Student: The target is a nucleotidyltransferase from unclassified Planctomycetota.

Target sequence: MGNTRKNRVSKIQKDIKAEPIVRKLQLHRRQIKKLGVKQLGLFGSAARGNMRKNSDVDVVVKFDKTTYRRYLSLKTLLEDILGRDVDLLTMPSVRGRLKEQVMKDYINVSTY

Starting nanobody, numbered sequentially along the chain: QVQLVESGGGLVQPGGSLRLSCVDSRSLILYYVVNWYRQAPGKERELVAALLDDVGLYYADSVKGRFTISRDNAKNTVYLQMRDLKPEDTAVYYCNLSLSRRRSIQPWGQGTQVTVSS

Predicted complex (target, then binder):
Amino acid sequence: MGNTRKNRVSKIQKDIKAEPIVRKLQLHRRQIKKLGVKQLGLFGSAARGNMRKNSDVDVVVKFDKTTYRRYLSLKTLLEDILGRDVDLLTMPSVRGRLKEQVMKDYINVSTY
Amino acid sequence: QVQLVESGGGLVQPGGSLRLSCVDSRSLILYYVVNWYRQAPGKERELVAALLDDVGLYYADSVKGRFTISRDNAKNTVYLQMRDLKPEDTAVYYCNLSLSRRRSIQPWGQGTQVTVSS
């Protein structure tokens, strides 16, 4: 009843609050895939399920080949899909202490 | 509040070199895309270079082969190394981070003036 039950309830609550964002992104997977995205995930407050009404959505992406145009195009696309501002990081930039923070809350949206 | 400080500009003859610096005391420069823009009098601000994944992945056609963007993580600094400078490179140079639209609405810094003249 202790840690196992608490962990399940906490994870379920996080998944429920993040689900609208994840579902919106999954509905647009064809457009996202066209930009060379191999993996897309959420982290931060969006992944924890405690976003404020107007907070930014923290997203991490892995491209098959990273280019500036793909980065900008994806950022714009995600902001259009979500109707919210997006902070977009790439997987190679996620290292050191940032990697621990990102991976702690990470929710995989899609692998392509 | 994010605040970037540009420096390293000056007066230089055609063919000369300058290295511009972009410093952020809160270390956001280490993780986000860092952009260099320039604005000449009477012209719109244009993107000149961008640093993504610790490499320069974008250069404007007018500066390719002459400008190099790089990062020194120990100093929380991004550089724009400019070589073979031309009069048309004369402008105020600005740096920023590619943050969310709300965060990136922050005012531009003062920039750093680069003047290329004989």

Tutor: All structures and binding changes here come from a model's predictions, not from measurements.

Student: In the first step, what happens to predicted affinity with L to I at binder position 52 and D to K at 53?

Tutor: Predicted affinity falls. In CDR2, L52 rests against the target's T66 and Y71, while D53 hydrogen bonds to its T90 and touches P92. Lysine reverses a charge near the target's R95, which may be unfavorable, but the model cannot place this variant reliably.

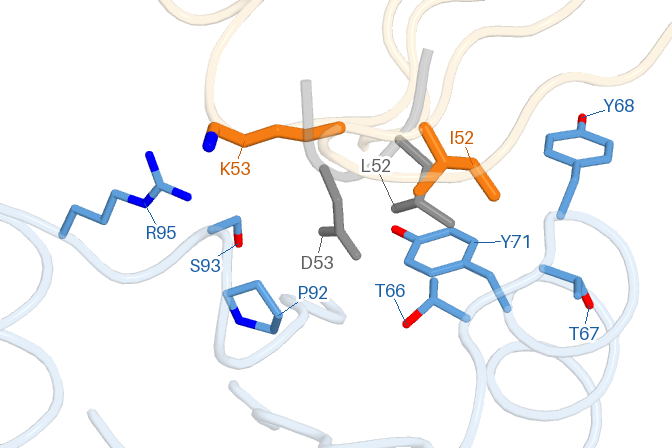
L to I at position 52 and D to K at 53 near target T66, Y71 and R95, with old side chains gray, new ones orange and target residues blue. Only one of the repeated predictions is pictured each time, with dashes for its possible hydrogen bonds; the text counts only contacts that most of the models share.

Student: Do D to N at position 53, S to D at 100, R to K at 101 and R to Y at 103 reduce predicted affinity?

Tutor: Yes, they are predicted to reduce it. In CDR3, S100 hydrogen bonds to the target's D56, and R101 and R103 form salt bridges with its E79, D85 and D87. Adding an acid and removing a positive charge probably suits this acidic patch poorly, though the new contacts are uncertain.

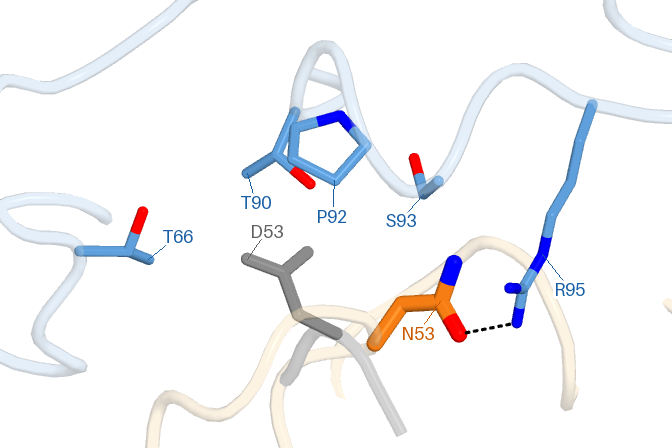
D to N at position 53 beside target T90, P92 and R95.

Student: Would Y to L at position 31, D to E at 54 and S to A at 98 be expected to raise or lower binding?

Tutor: Lower it, the model predicts. The binder's Y31 leans on the target's L98, its D54 pairs with the target's R95, and its S98 only grazes the surface. With no dependable structure for the variant, the cause stays open.

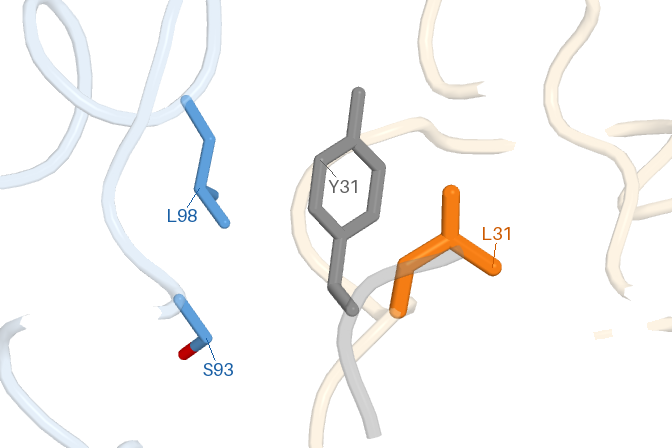
Y to L at position 31 near target S93 and L98.

Student: After L to R at position 30 and S to G at 100, is the binder predicted to attach better?

Tutor: No, it is predicted to attach less well. L30, in CDR1, has no lasting contact, while glycine removes the hydroxyl that S100 offers the target's D56. The binding mode becomes uncertain, so neither mutation can be singled out.

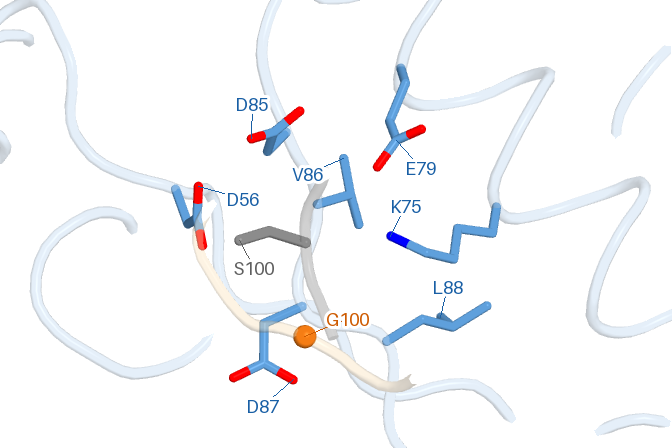
S to G at position 100 near target D56, D85 and D87.

Student: What happens to computed affinity with G to S at position 56 and S to L at 98?

Tutor: Predicted affinity rises sharply. Where serine only brushed the surface, the binder's L98 packs against Y68, Y71 and L72 on a target helix. The binder's S56 reaches the target's T66, where glycine made no stable contact. Covering that hydrophobic patch plausibly helps, though the mutations share the credit. Both are carried into the running best.

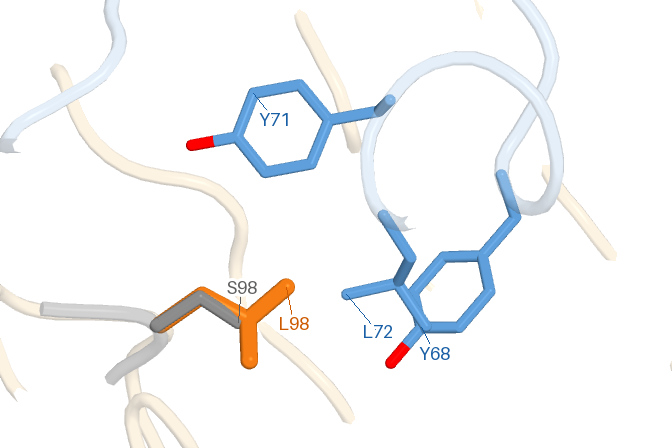
S to L at position 98 against target Y68, Y71 and L72.

Student: Do Y to P at position 32 and L to V at 52 reduce modelled affinity?

Tutor: Yes, greatly, by prediction, and no clear docking remains. In the running best, Y32 lies against the target's L89, and L52 against its T66, T67 and Y68. Proline may distort CDR1, and valine may be too short.

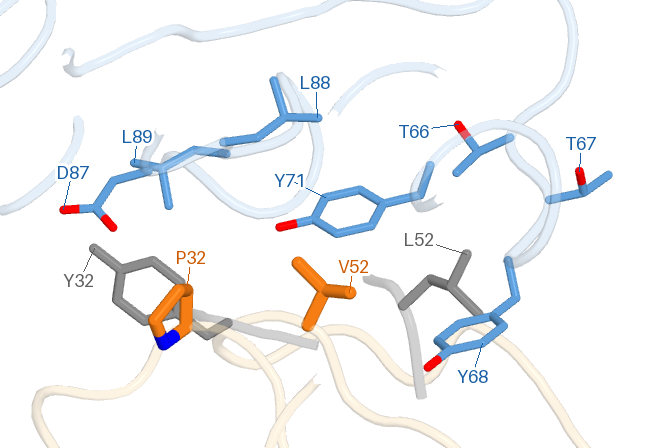
Y to P at position 32 and L to V at 52 near target L89, T66 and Y68.

Student: Would V to G at position 55, S to G at 100 and S to R at 104 be expected to raise or lower binding?

Tutor: They are expected to raise it. G100 gives up serine's hydrogen bonds to the target's D56 and D87, and neither G55 nor R104 holds a contact, so these residues don't directly explain the gain. The binder shifts, however: V33 gains the target's Y68, L52 its Y71 and D53 the backbone of its T90, while D54 loses the salt bridge to R95. Glycine's flexibility may allow this, although the same mutation at 100 belonged to a lower-ranked variant earlier. All three join the running best.

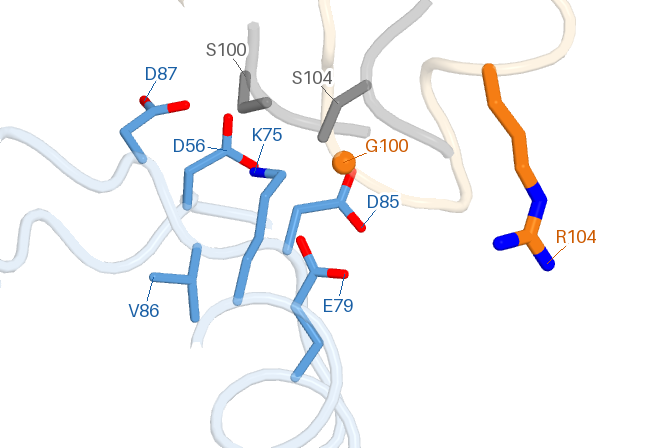
S to G at position 100 and S to R at 104, with target D56, D85 and D87.

Student: After L to S at position 52 and G to R at 100, is the binder predicted to attach better?

Tutor: No, it is expected to attach far less well, with no trustworthy placement. L52 sits against the target's Y68 and Y71, rings that a small polar serine would cover poorly. Arginine may also crowd the spot where G100 skims the target.

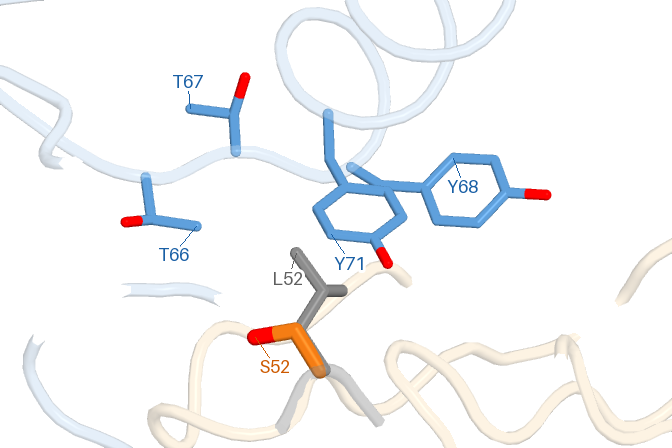
L to S at position 52 near target Y68 and Y71, with the variant overlaid on the earlier pose.

Student: What happens to modelled affinity with L to V at position 52, D to E at 53 and R to S at 102?

Tutor: Predicted affinity falls steeply. Besides shortening L52, this alters D53, which hydrogen bonds to the target's T90 and S93, and R102, which lies along its D85. Glutamate keeps the charge but may overshoot those partners; the model offers no firm structure to check.

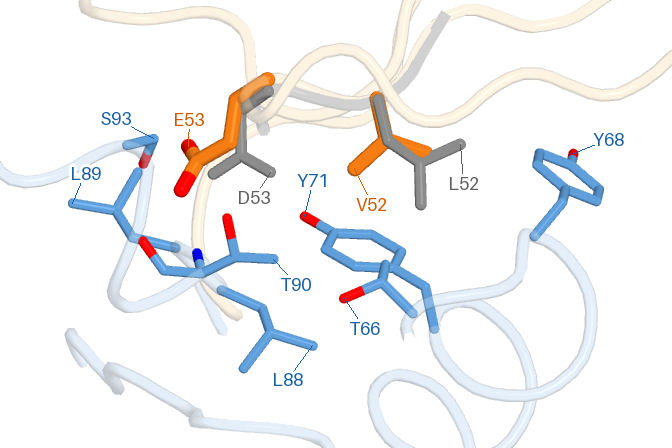
L to V at position 52 and D to E at 53 near target Y71, T90 and S93, overlaid on the earlier pose.

Student: Do S to A at position 56, R to G at 101 and Q to N at 106 reduce computed affinity?

Tutor: Yes, the predicted drop is large. The binder's A56 still touches the target's T66, and position 106 stays out of contact. But G101 loses arginine's salt bridges to the target's E79 and D80 and its backbone bond to D85, and R103 lets go of the target's D56. New bonds from G100 to the target's K75 and from R104 to its D85 apparently cannot compensate.

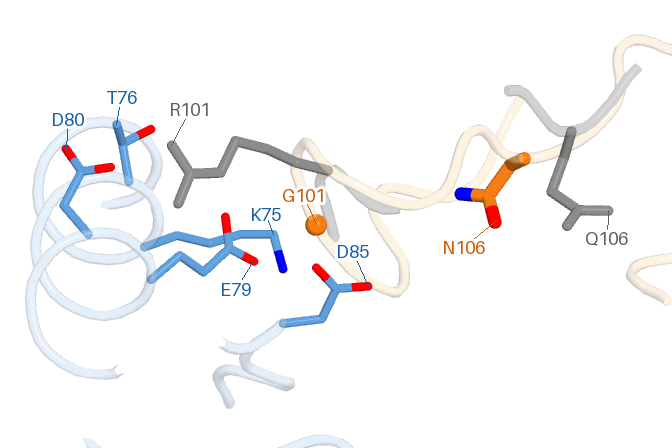
R to G at position 101 and Q to N at 106, with target E79, D80 and D85.

Student: Would S to H at position 56, G to H at 100, R to A at 101 and R to K at 102 be expected to raise or lower binding?

Tutor: They are predicted to lower it considerably. H56 keeps the target's T66, and H100 gains a backbone bond to its D87. Yet A101 has no salt bridges, and K102 hardly reaches the target's D85, which R102 held. Some hydrophobic packing also goes, including V33 on the target's Y68. Losing R101 is a likely contributor, as in the previous step.

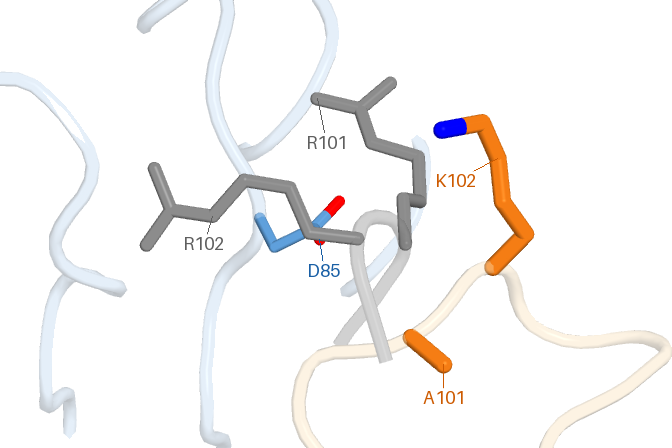
R to A at position 101 and R to K at 102 near target D85, with the old binder overlaid on the new pose.

Student: After D to N at position 54, Y to V at 58 and G to D at 100, is the binder expected to attach better?

Tutor: No, far less well in the model, which finds no convincing arrangement. D54 hydrogen bonds to the target's T66, and Y58 packs against its Y68. Valine removes that aromatic partner, and aspartate at 100 may be repelled by the target's E79 and D85.

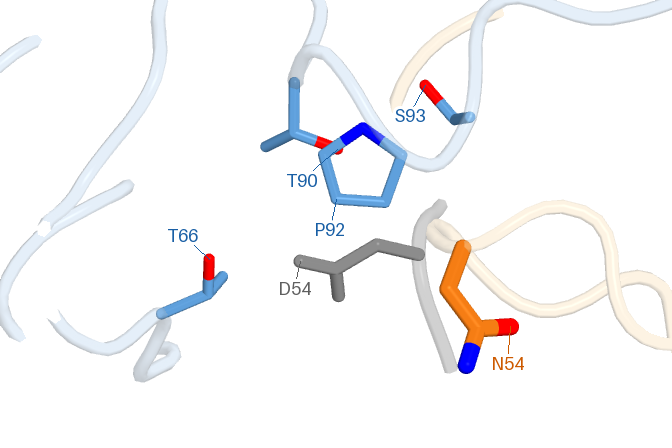
D to N at position 54 beside target T66, T90 and P92.

Student: What happens to predicted affinity with V to I at position 33, L to V at 52 and R to E at 103?

Tutor: Computed affinity falls sharply, leaving the pose unresolved. V33 and L52 both fit against the target's Y68 and Y71, so resizing them may spoil the fit. R103 pairs with the target's D56, which glutamate would tend to repel.

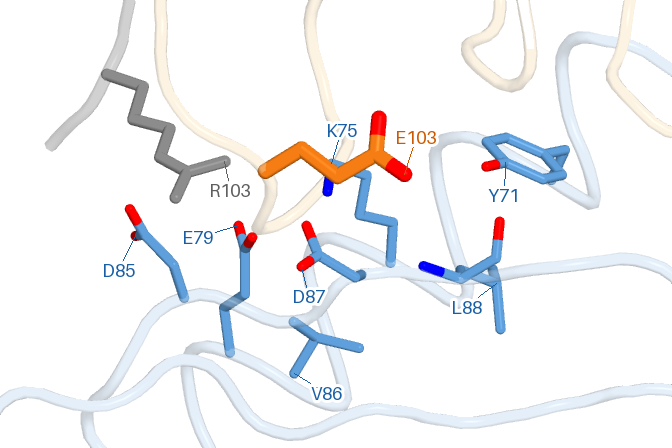
R to E at position 103 near target D85 and D87, overlaid on the earlier pose.

Student: Do V to I at position 33, D to N at 54 and G to K at 100 reduce predicted affinity?

Tutor: Yes, heavily, the model predicts, and the new contacts are unclear. Isoleucine may crowd the target tyrosines that V33 touches, and asparagine may alter D54's bond to the target's T66. Lysine's charge should suit the acids near G100, but its bulk may not.

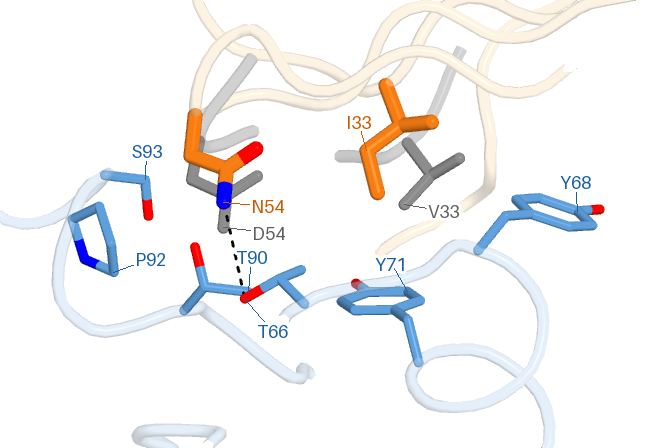
V to I at position 33 and D to N at 54 near target Y68, Y71 and T66.

Student: Would Y to F at position 31, R to E at 101 and R to E at 102 be expected to raise or lower binding?

Tutor: They are expected to lower it greatly, with no settled pose. Phenylalanine keeps the ring that Y31 lays on the target's L98. The glutamates seem more damaging, bringing negative charge to where the arginines meet the target's E79, D80 and D85.

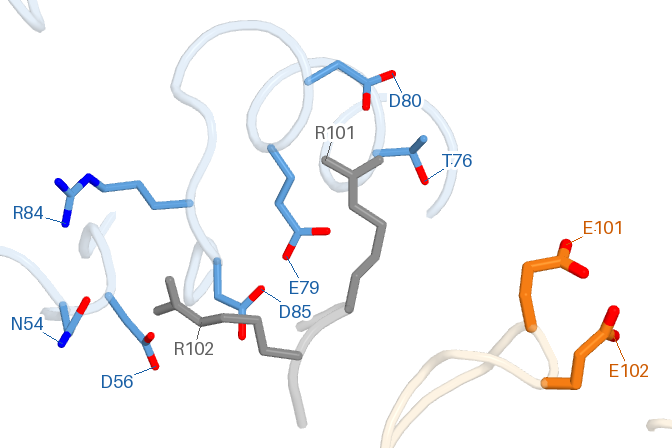
R to E at positions 101 and 102 near target E79, D80 and D85, overlaid on the earlier pose.

Student: After I to S at position 29, L to R at 30, Y to N at 31 and L to T at 57, is the binder expected to attach better?

Tutor: Yes, it is predicted to attach better. Where leucine made no lasting contact, R30 forms a salt bridge with the target's D87, hydrogen bonds to its L88 backbone and packs on its L89 and L98. N31 surrenders tyrosine's contact with that L98, S29 just brushes it, and T57 stays clear. R30 looks like the main contributor, but it belonged to a lower-ranked variant earlier, so context probably matters. All four are kept.

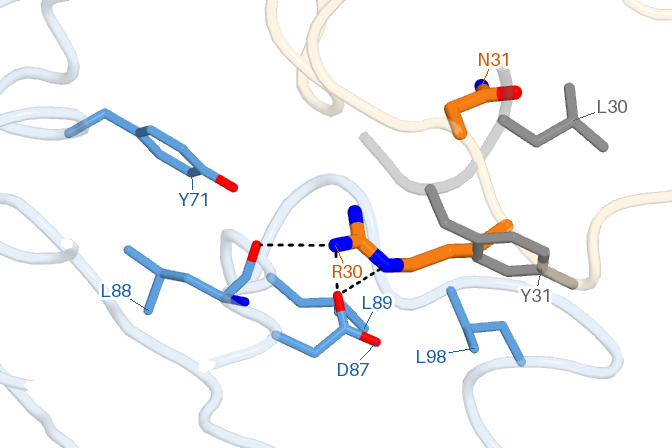
L to R at position 30 and Y to N at 31 near target D87, L88, L89 and L98.

Student: Which design is best overall, and what does this target want?

Tutor: That last variant, with a confidently modelled interface and far better predicted binding than the start: QVQLVESGGGLVQPGGSLRLSCVDSRSLSRNYVVNWYRQAPGKERELVAALLDDGSTYYADSVKGRFTISRDNAKNTVYLQMRDLKPEDTAVYYCNLLLGRRRRIQPWGQGTQVTVSS

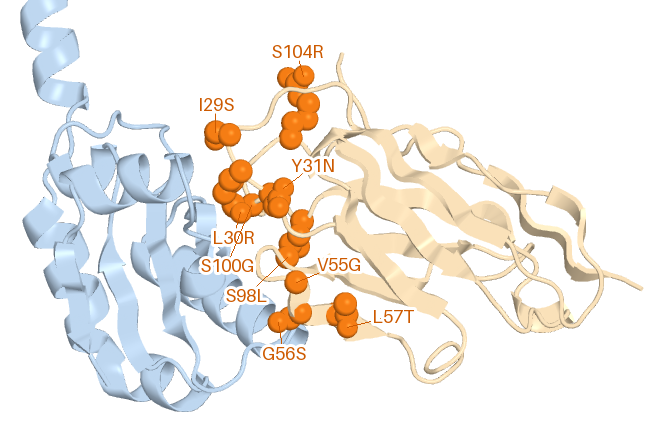
The final complex, with the target pale blue, the binder pale orange and side chains that differ from the start as orange spheres.

Tutor: The predictions favor hydrophobic cover for the target's Y68, Y71 and L72, supplied by the binder's V33, L47, A50, L52, Y58 and L98, with N35 hydrogen bonding to Y68. They favor short polar side chains at binder positions 53, 54 and 56, facing the target's T66, T90 and S93. For the target's acidic patch, D56, E79, D80, D85 and D87, they favor arginines at 30 and 101 to 103, with a small residue at 100.

They disfavor acids at 100 to 103, bulk at 100, and replacing L52 or R101. Since the mutations always come in groups, each single-position preference remains an inference.